# Side-chain changes in a minibinder against a Microbacterium winged-helix protein

A binder at this site had to cover a chemically mixed surface, where a helix bearing both charged and hydrocarbon side chains lay beside a long loop with exposed backbone. Burying such a surface displaces water, and polar groups that find no new partner offset the gain from hydrophobic packing. The target was a winged helix-turn-helix domain-containing protein from Microbacterium. All structures and binding outcomes described here were computed, not measured.

Target sequence: MPVYAVPSLSPEVERAINVLGANAARLAVLGFIARHPGSLVSEIAEGTGLAVGTVKIHVSALTALEVLDPDPAVSVPYADRRGRHTRYTARVDALTAHYRDLGKLLGLTK

Starting binder sequence: SPELIGRWDREVRRLVAGMSPSLSAEEKRAALLRLADAALKELAKTDFTERDDDALLGVFLEGAEEIAEGDPALAHLPEDVAEIFTNFWEKLNQ

Structure prediction before any mutation:
Amino acid sequence: MPVYAVPSLSPEVERAINVLGANAARLAVLGFIARHPGSLVSEIAEGTGLAVGTVKIHVSALTALEVLDPDPAVSVPYADRRGRHTRYTARVDALTAHYRDLGKLLGLTK
Amino acid sequence: SPELIGRWDREVRRLVAGMSPSLSAEEKRAALLRLADAALKELAKTDFTERDDDALLGVFLEGAEEIAEGDPALAHLPEDVAEIFTNFWEKLNQ
Repeated sequence: MPVYAVPSLSPEVERAINVLGANAARLAVLGFIARHPGSLVSEIAEGTGLAVGTVKIHVSALTALEVLDPDPAVSVPYADRRGRHTRYTARVDALTAHYRDLGKLLGLTK
Repeated sequence: SPELIGRWDREVRRLVAGMSPSLSAEEKRAALLRLADAALKELAKTDFTERDDDALLGVFLEGAEEIAEGDPALAHLPEDVAEIFTNFWEKLNQ
């Protein structure tokens, strides 16, 4: 049972929360990728200690949130991948923007 | 392939809505995973992309979450779904 009403935050802040504040596993996945550009799901799972399925859930969500650059791109037909597994790189510009949006909410940045 | 994704969305919603409360956790899990396997096999017959896979995964994750809300023994069902998808891709790349 909720104790408080759920506040209405701006779409920018809600998106930043979904990227950076949704849960510890998502943040761990994102942090690993940021430190290890071009990581495979298997490498992320090994490095974070998370199950492969958990990593897949979060990389799919983070890609949809446009904070990861998959290689090959999500639009490439599977036949054209030539057997390559997707490697993920973090979009530092997008992450910086989300971090800044949270800072604005808290009065930490101008 | 929006049409294929939409059809599987309806199939998953039908499965979840019709799921008997008398089914064991194992039976509920097996029902969803069988459907996911069938969906992946159908997707593989098309000129699909990772976007199609991610969309189909989203459909099955939503179903898994709804089933798990009704049965705490299935808290890991979303991870099981994602693992089926990941393993399917690994087999296609061999």

The 94-residue minibinder met the target through helices 3 and 4 and the loop preceding helix 3. Each candidate was made from, and compared with, the best design so far, called the baseline.

## 1. Trp89 to Ile

Trp89, in binder helix 4, packed against target Tyr78. When introduced into this binder, Trp89 to Ile improved predicted binding, and the candidate became the baseline.

Ile89 kept that contact. Binder Glu50 now also packed on target Tyr78, binder Glu79 reached target Ile57, and binder Asn93 hydrogen-bonded to target His85, although binder Asp54 lost its hydrogen bond to target Ser60. The smaller hydrophobic side chain may have let its neighbours settle closer.

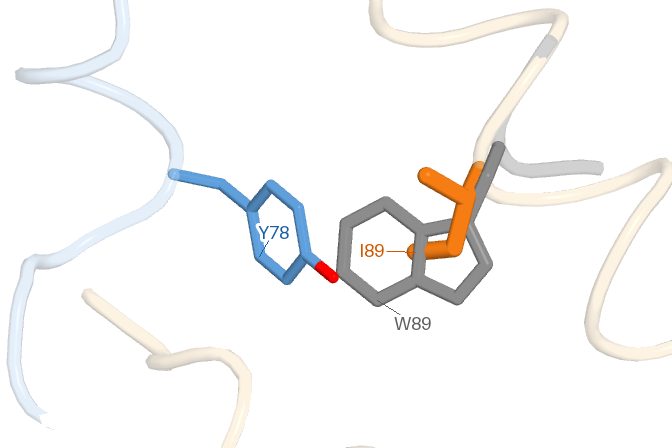
Binder Trp89 to Ile is shown beside target Tyr78, with the old side chain gray, the new one orange and target residues blue. Here and below, any dashes link polar atoms that lie close in one sampled model; only those that persist from model to model count as bonds in the text.

## 2. Thr49 to Val and Pro78 to Tyr

Binder Thr49, in the loop, hydrogen-bonded to the backbone of target Val74 and packed on target Ser75, Val76 and Pro77. Binder Pro78, in helix 4, only grazed target Ile57. Introducing Val and Tyr at these respective positions gave a steep decline in predicted binding, and neither was kept.

The candidate could not be placed reliably on the target. Valine resembles threonine in shape but lacks its hydroxyl, while tyrosine adds considerable bulk. Either could have been responsible.

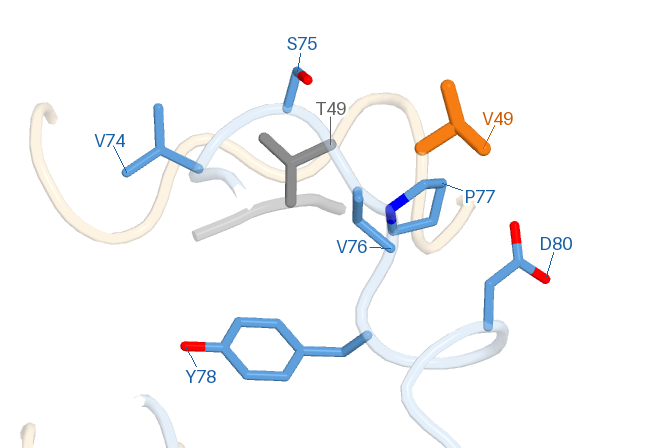
Binder Thr49 to Val is overlaid on the earlier pose, near target Val74, Ser75, Val76 and Pro77.

## 3. Asp53 to Glu and Asn87 to Asp

Asp53, in binder helix 3, formed a salt bridge with target Lys56, while Asn87 in helix 4 had no lasting target contact. The binder was altered to Glu53 and Asp87. Its modelled grip was thereby tightened greatly, and both changes entered the baseline.

Glu53 kept the salt bridge and also hydrogen-bonded to and packed on target Tyr78. Its extra methylene plausibly let one carboxylate reach both partners. Asp87 remained out of steady contact, but the pairing left each change's share unresolved.

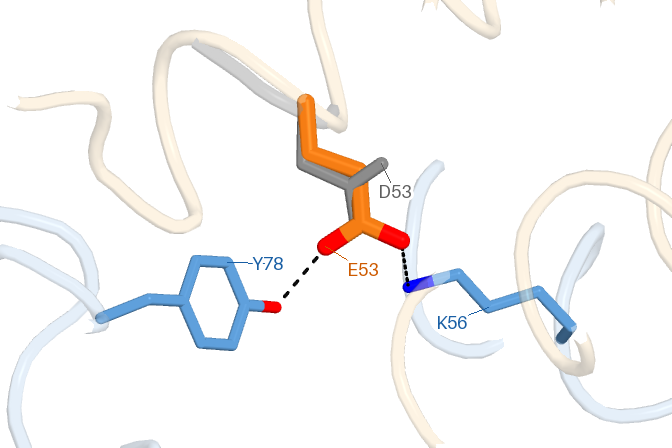
Binder Asp53 to Glu is shown with target Lys56 and Tyr78.

## 4. Phe48 to Pro and Glu65 to Gln

Phe48, in the binder loop, packed on target Tyr78 and shared a backbone-to-backbone hydrogen bond with it. Binder Glu65, in helix 3, had no regular partner on the target. Combining Pro48 with Gln65 seemed to hurt predicted binding severely, and the baseline stood.

No dependable bound arrangement emerged. Proline was the likelier cause, since it replaced a contacting residue, though this candidate alone could not establish that.

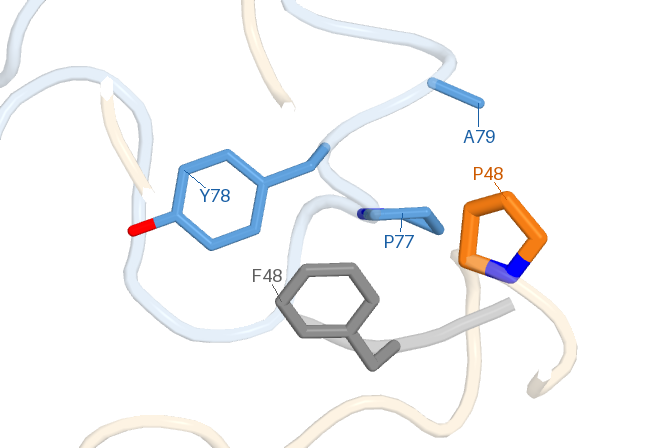
Binder Phe48 to Pro is superimposed on the earlier pose, beside target Pro77, Tyr78 and Ala79.

## 5. Leu57 to Phe

Leu57, in binder helix 3, lay against target Lys56. Once Phe was in the sequence here, predicted affinity was lower, so Leu was retained.

The ring touched target Lys56, Ile57 and Ser60, but the salt bridge from binder Asp54 to target Lys56 disappeared, as did the packing of binder Glu79 on target Thr54. The larger side chain may have gained its contacts by crowding its neighbours.

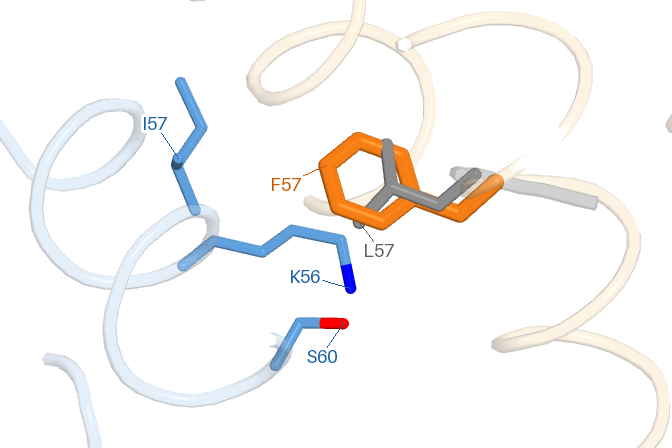
Binder Leu57 to Phe is shown with target Lys56, Ile57 and Ser60.

## 6. Pro78 to Leu

Binder Pro78 sat at the interface edge, just brushing target Ile57. When Leu was introduced, predicted binding held about steady, and the baseline was unchanged.

Leucine made equally marginal contact, so its hydrophobic surface probably went unused. Neighbouring binder Glu79 stopped packing on target Thr54 and Ile57 without evident cost, suggesting that those contacts mattered little.

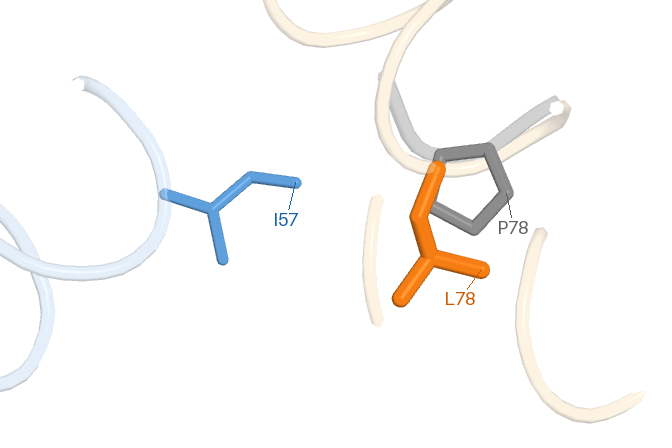
Binder Pro78 to Leu is shown near target Ile57.

## 7. Phe48 to Pro

Binder Phe48, which held target Tyr78 through both packing and a backbone hydrogen bond, was changed alone. In this binder, Phe48 to Pro strongly impaired predicted binding and was rejected.

The complex had no reliable pose, so this change was enough to account for candidate 4. Proline removes the aromatic ring, lacks a backbone NH and restricts backbone geometry, any of which could have disrupted the pairing of the two loops.

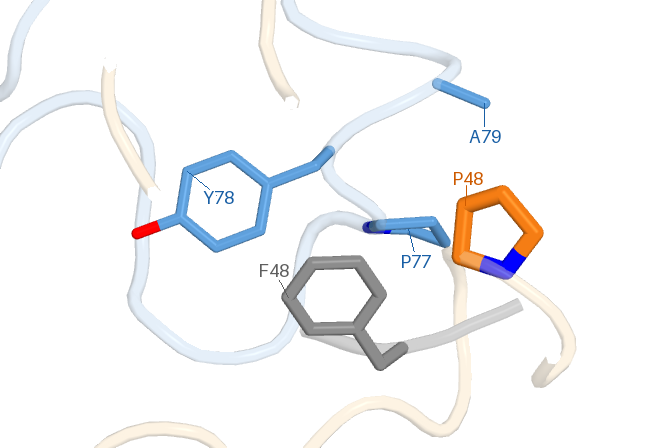
Binder Phe48 to Pro is placed on the earlier pose, with target Pro77, Tyr78 and Ala79.

## 8. Glu53 to Gln

Binder Glu53 bridged target Lys56 and Tyr78. Introducing Gln, similar in size but neutral, gave a large decline in predicted binding, and Glu stayed.

Gln53 scarcely reached target Lys56 and no longer engaged Tyr78, while binder Glu79 came off target Ile57. Length alone was apparently insufficient: the negative charge probably anchored the side chain between its partners.

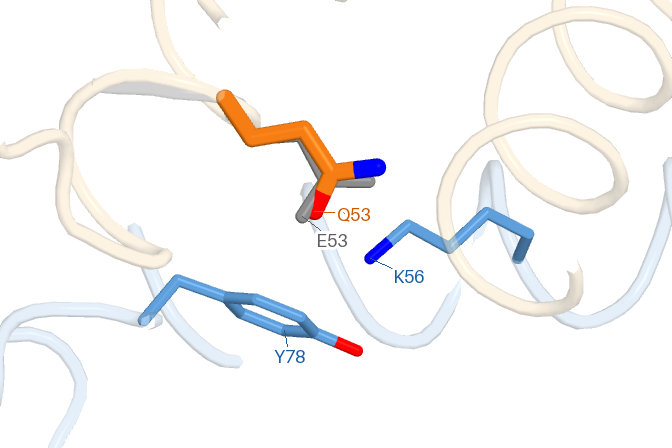
Binder Glu53 to Gln is shown with target Lys56 and Tyr78.

## 9. Leu61 to Ala

Leu61, in binder helix 3, packed on target Ile57. The binder was altered by Leu61 to Ala. Its computed hold on the target was thereby loosened, and the change was dropped.

Ala61 made no consistent target contact. Binder Glu79 gained a hydrogen bond to target Thr54 but left Ile57, and binder Ala82 left target Lys56. A methyl group was probably too short to cover the hydrophobic target isoleucine.

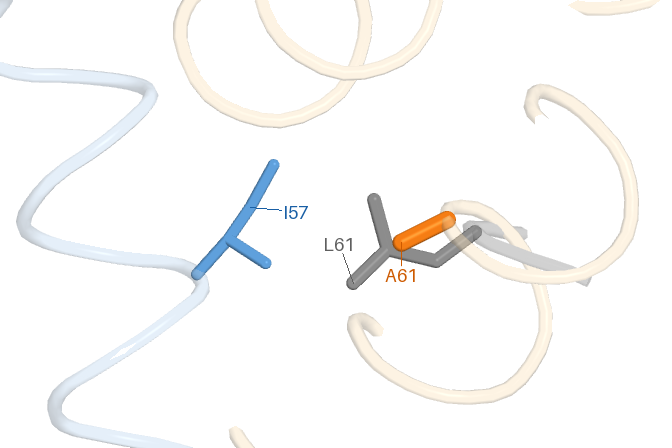
Binder Leu61 to Ala is shown opposite target Ile57.

## 10. Glu50 to Val

Glu50, at the start of binder helix 3, formed a salt bridge with target Arg81 and hydrogen bonds with target Thr86 and Tyr88. It also paired with the backbone of target Val74 and packed on target Val74, Tyr78 and Thr86. Changing it to Val appeared to hurt predicted binding, so the baseline remained.

Val50 preserved the backbone bond and the packing on target Val74 and Tyr78, but lost the other interactions. The carboxylate's polar network was the likely missing contribution.

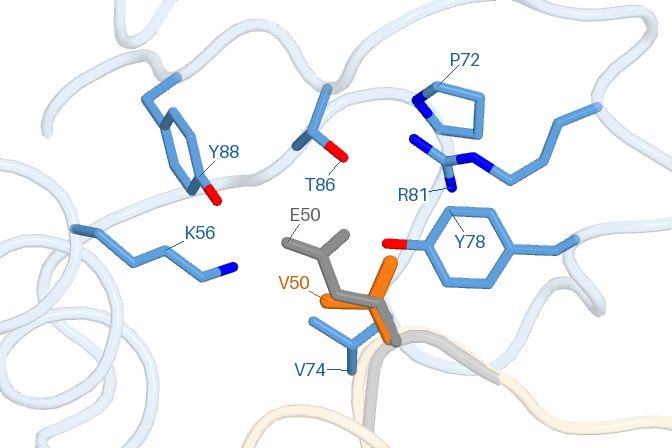
Binder Glu50 to Val is shown among target residues including Val74, Tyr78, Arg81, Thr86 and Tyr88.

## 11. Ala82 to Pro

Ala82, in binder helix 4, rested on target Gly53, Lys56 and Ile57. With Pro at this position, expected affinity was lower, and the candidate was set aside.

Pro82 still touched target Gly53 and Ile57 but not Lys56, and binder Glu79 lost its packing on target Thr54 and Ile57. Proline cannot donate a helical backbone hydrogen bond, so local distortion may have mattered more than the lost contacts.

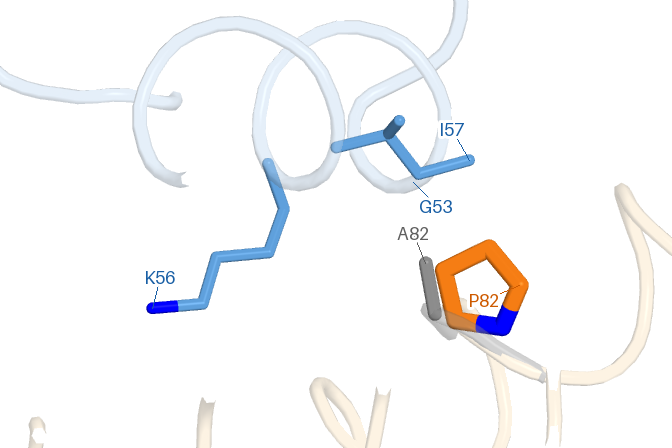
Binder Ala82 to Pro is shown against target Gly53, Lys56 and Ile57.

## 12. Asp54 to Asn and Ala82 to Gly

Asp54, in binder helix 3, formed a salt bridge with target Lys56, and binder Ala82 packed on target Gly53, Lys56 and Ile57. When Asn54 and Gly82 were introduced together, the prediction was tighter binding, and this became the baseline.

Asn54 exchanged the salt bridge for a hydrogen bond and packing with target Ser60. Gly82 only skimmed alanine's former partners, while binder Glu79 shifted from target Thr54 and Ile57 to Ala51 and Gly53. With binder Glu53 already pairing with the lysine, a neighbouring acid may have been dispensable, and glycine may have let the helices reseat. Neither change was tested alone.

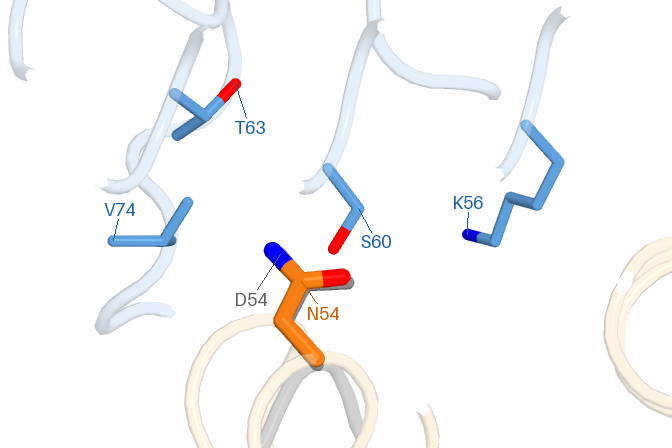
Binder Asp54 to Asn is shown with target Lys56, Ser60, Thr63 and Val74.

## 13. Phe48 to Pro

In the updated baseline, binder Phe48 still packed on and backbone-bonded to target Tyr78. When introduced here, Phe48 to Pro sharply impaired predicted binding and was not adopted.

Again no credible pose was found. The changes in the binder helices apparently could not compensate for disturbing the loop.

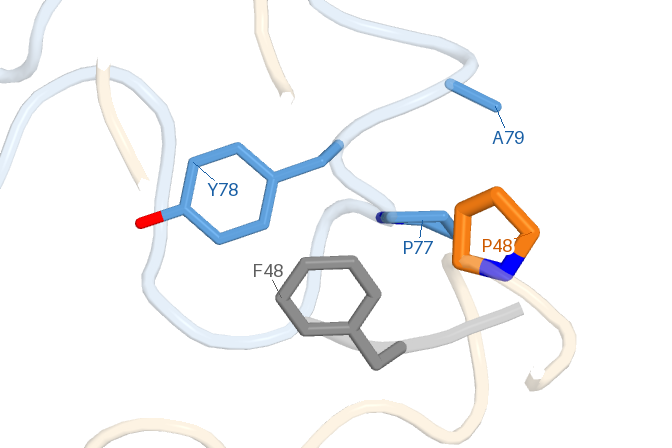
Binder Phe48 to Pro is overlaid on the earlier pose, next to target Pro77, Tyr78 and Ala79.

## 14. Glu53 to Arg

Binder Glu53 paired with target Lys56 and both packed on and hydrogen-bonded to target Tyr78. Introducing Arg produced a large fall in predicted binding, and the baseline was kept.

Arg53 put a positive charge beside target Lys56. Binder Glu50 switched its salt bridge from target Arg81 to Lys56 and stopped packing on target Tyr78, while binder Asp47 left target Pro77. New hydrogen bonds from binder Ile89 and Asn93 to target Tyr78 did not compensate. Repulsion and the lost Glu53 interactions probably drove this rearrangement.

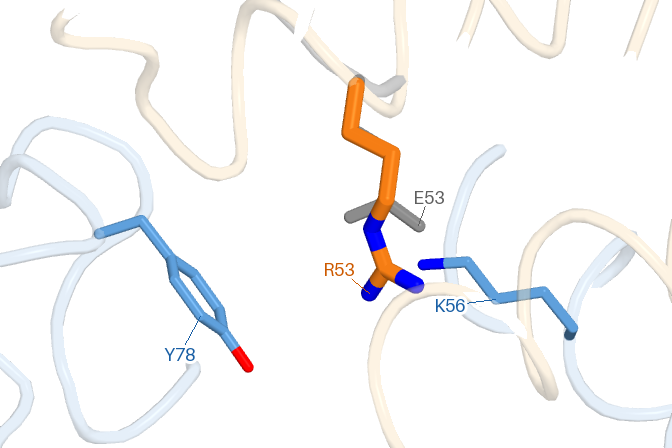
Binder Glu53 to Arg is shown with target Lys56 and Tyr78.

## 15. Phe48 to Pro and Leu57 to Phe

Binder Phe48 held target Tyr78, and binder Leu57 packed on target Lys56. The binder was altered to Pro48 and Phe57. Its predicted grip was thereby greatly loosened, and neither change was carried forward.

The binding geometry could not be determined with confidence. Pro48 alone had done the same, so any additional effect of Phe57 was hidden.

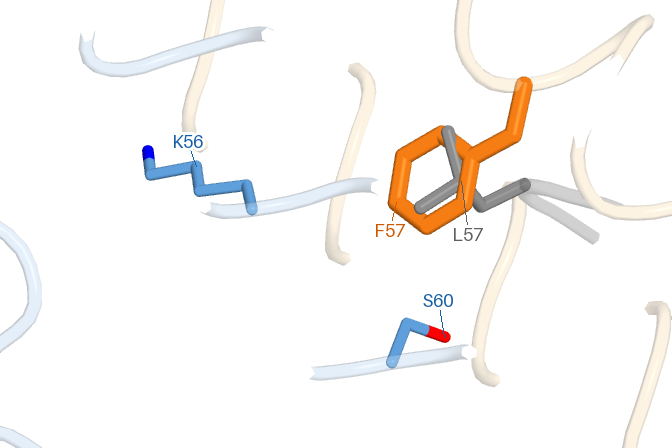
Binder Leu57 to Phe is shown near target Lys56 and Ser60.

## 16. Leu35 to Gln and Phe48 to Pro

Leu35, in binder helix 2, made no persistent target contact, whereas binder Phe48 lay against target Tyr78. Combining Gln35 with Pro48 seemed to hurt modelled binding badly, and the baseline stood.

No trustworthy pose resulted, as with every candidate containing Pro48. The effect of Gln35 therefore remained unknown.

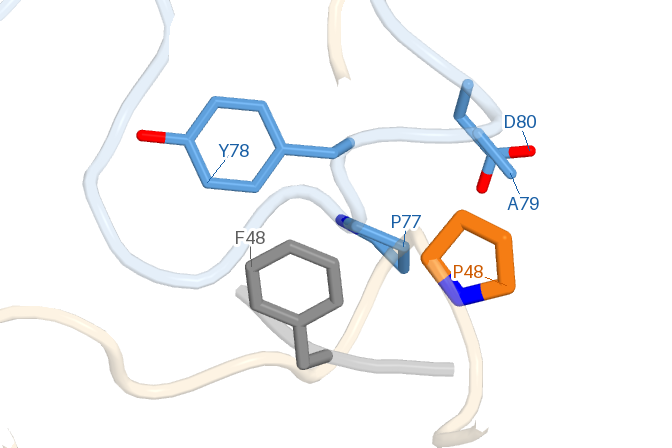
Binder Phe48 to Pro is superimposed on the earlier pose, with target Pro77, Tyr78, Ala79 and Asp80.

## The resulting design

Candidate 12 was the best overall, carrying Asp53 to Glu, Asp54 to Asn, Ala82 to Gly, Asn87 to Asp and Trp89 to Ile. It was predicted to bind far better than the starting design, with a confidently modelled interface.

Final binder sequence: SPELIGRWDREVRRLVAGMSPSLSAEEKRAALLRLADAALKELAKTDFTERDENALLGVFLEGAEEIAEGDPALAHLPEDVGEIFTDFIEKLNQ

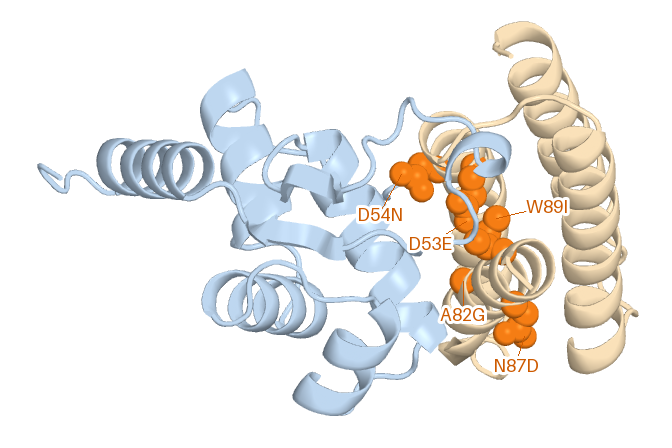
The final complex is shown with the target pale blue, the binder pale orange and the side chains differing from the start as orange spheres.

## What the predictions favored

The predictions favored a binder whose residues 47 to 51 followed the target loop from Val74 to Tyr78, making backbone hydrogen bonds at both ends. Target Tyr78 was a hub, contacted by binder Phe48, Glu50, Glu53, Ile89 and Leu92. Acidic side chains were preferred at binder position 53, between target Lys56 and Tyr78, and at position 50, facing target Arg81, Thr86 and Tyr88.

Medium-sized aliphatic residues suited binder positions 57, 61 and 89, against target Lys56, Ile57 and Tyr78 respectively. Asn54 facing target Ser60 and Gly82 near the target helix were favored as a pair.

The predictions argued most strongly against proline at binder position 48 and against neutralizing or reversing the charge at 53. Valine at 50, phenylalanine at 57, alanine at 61 and proline at 82 carried smaller but clear predicted penalties.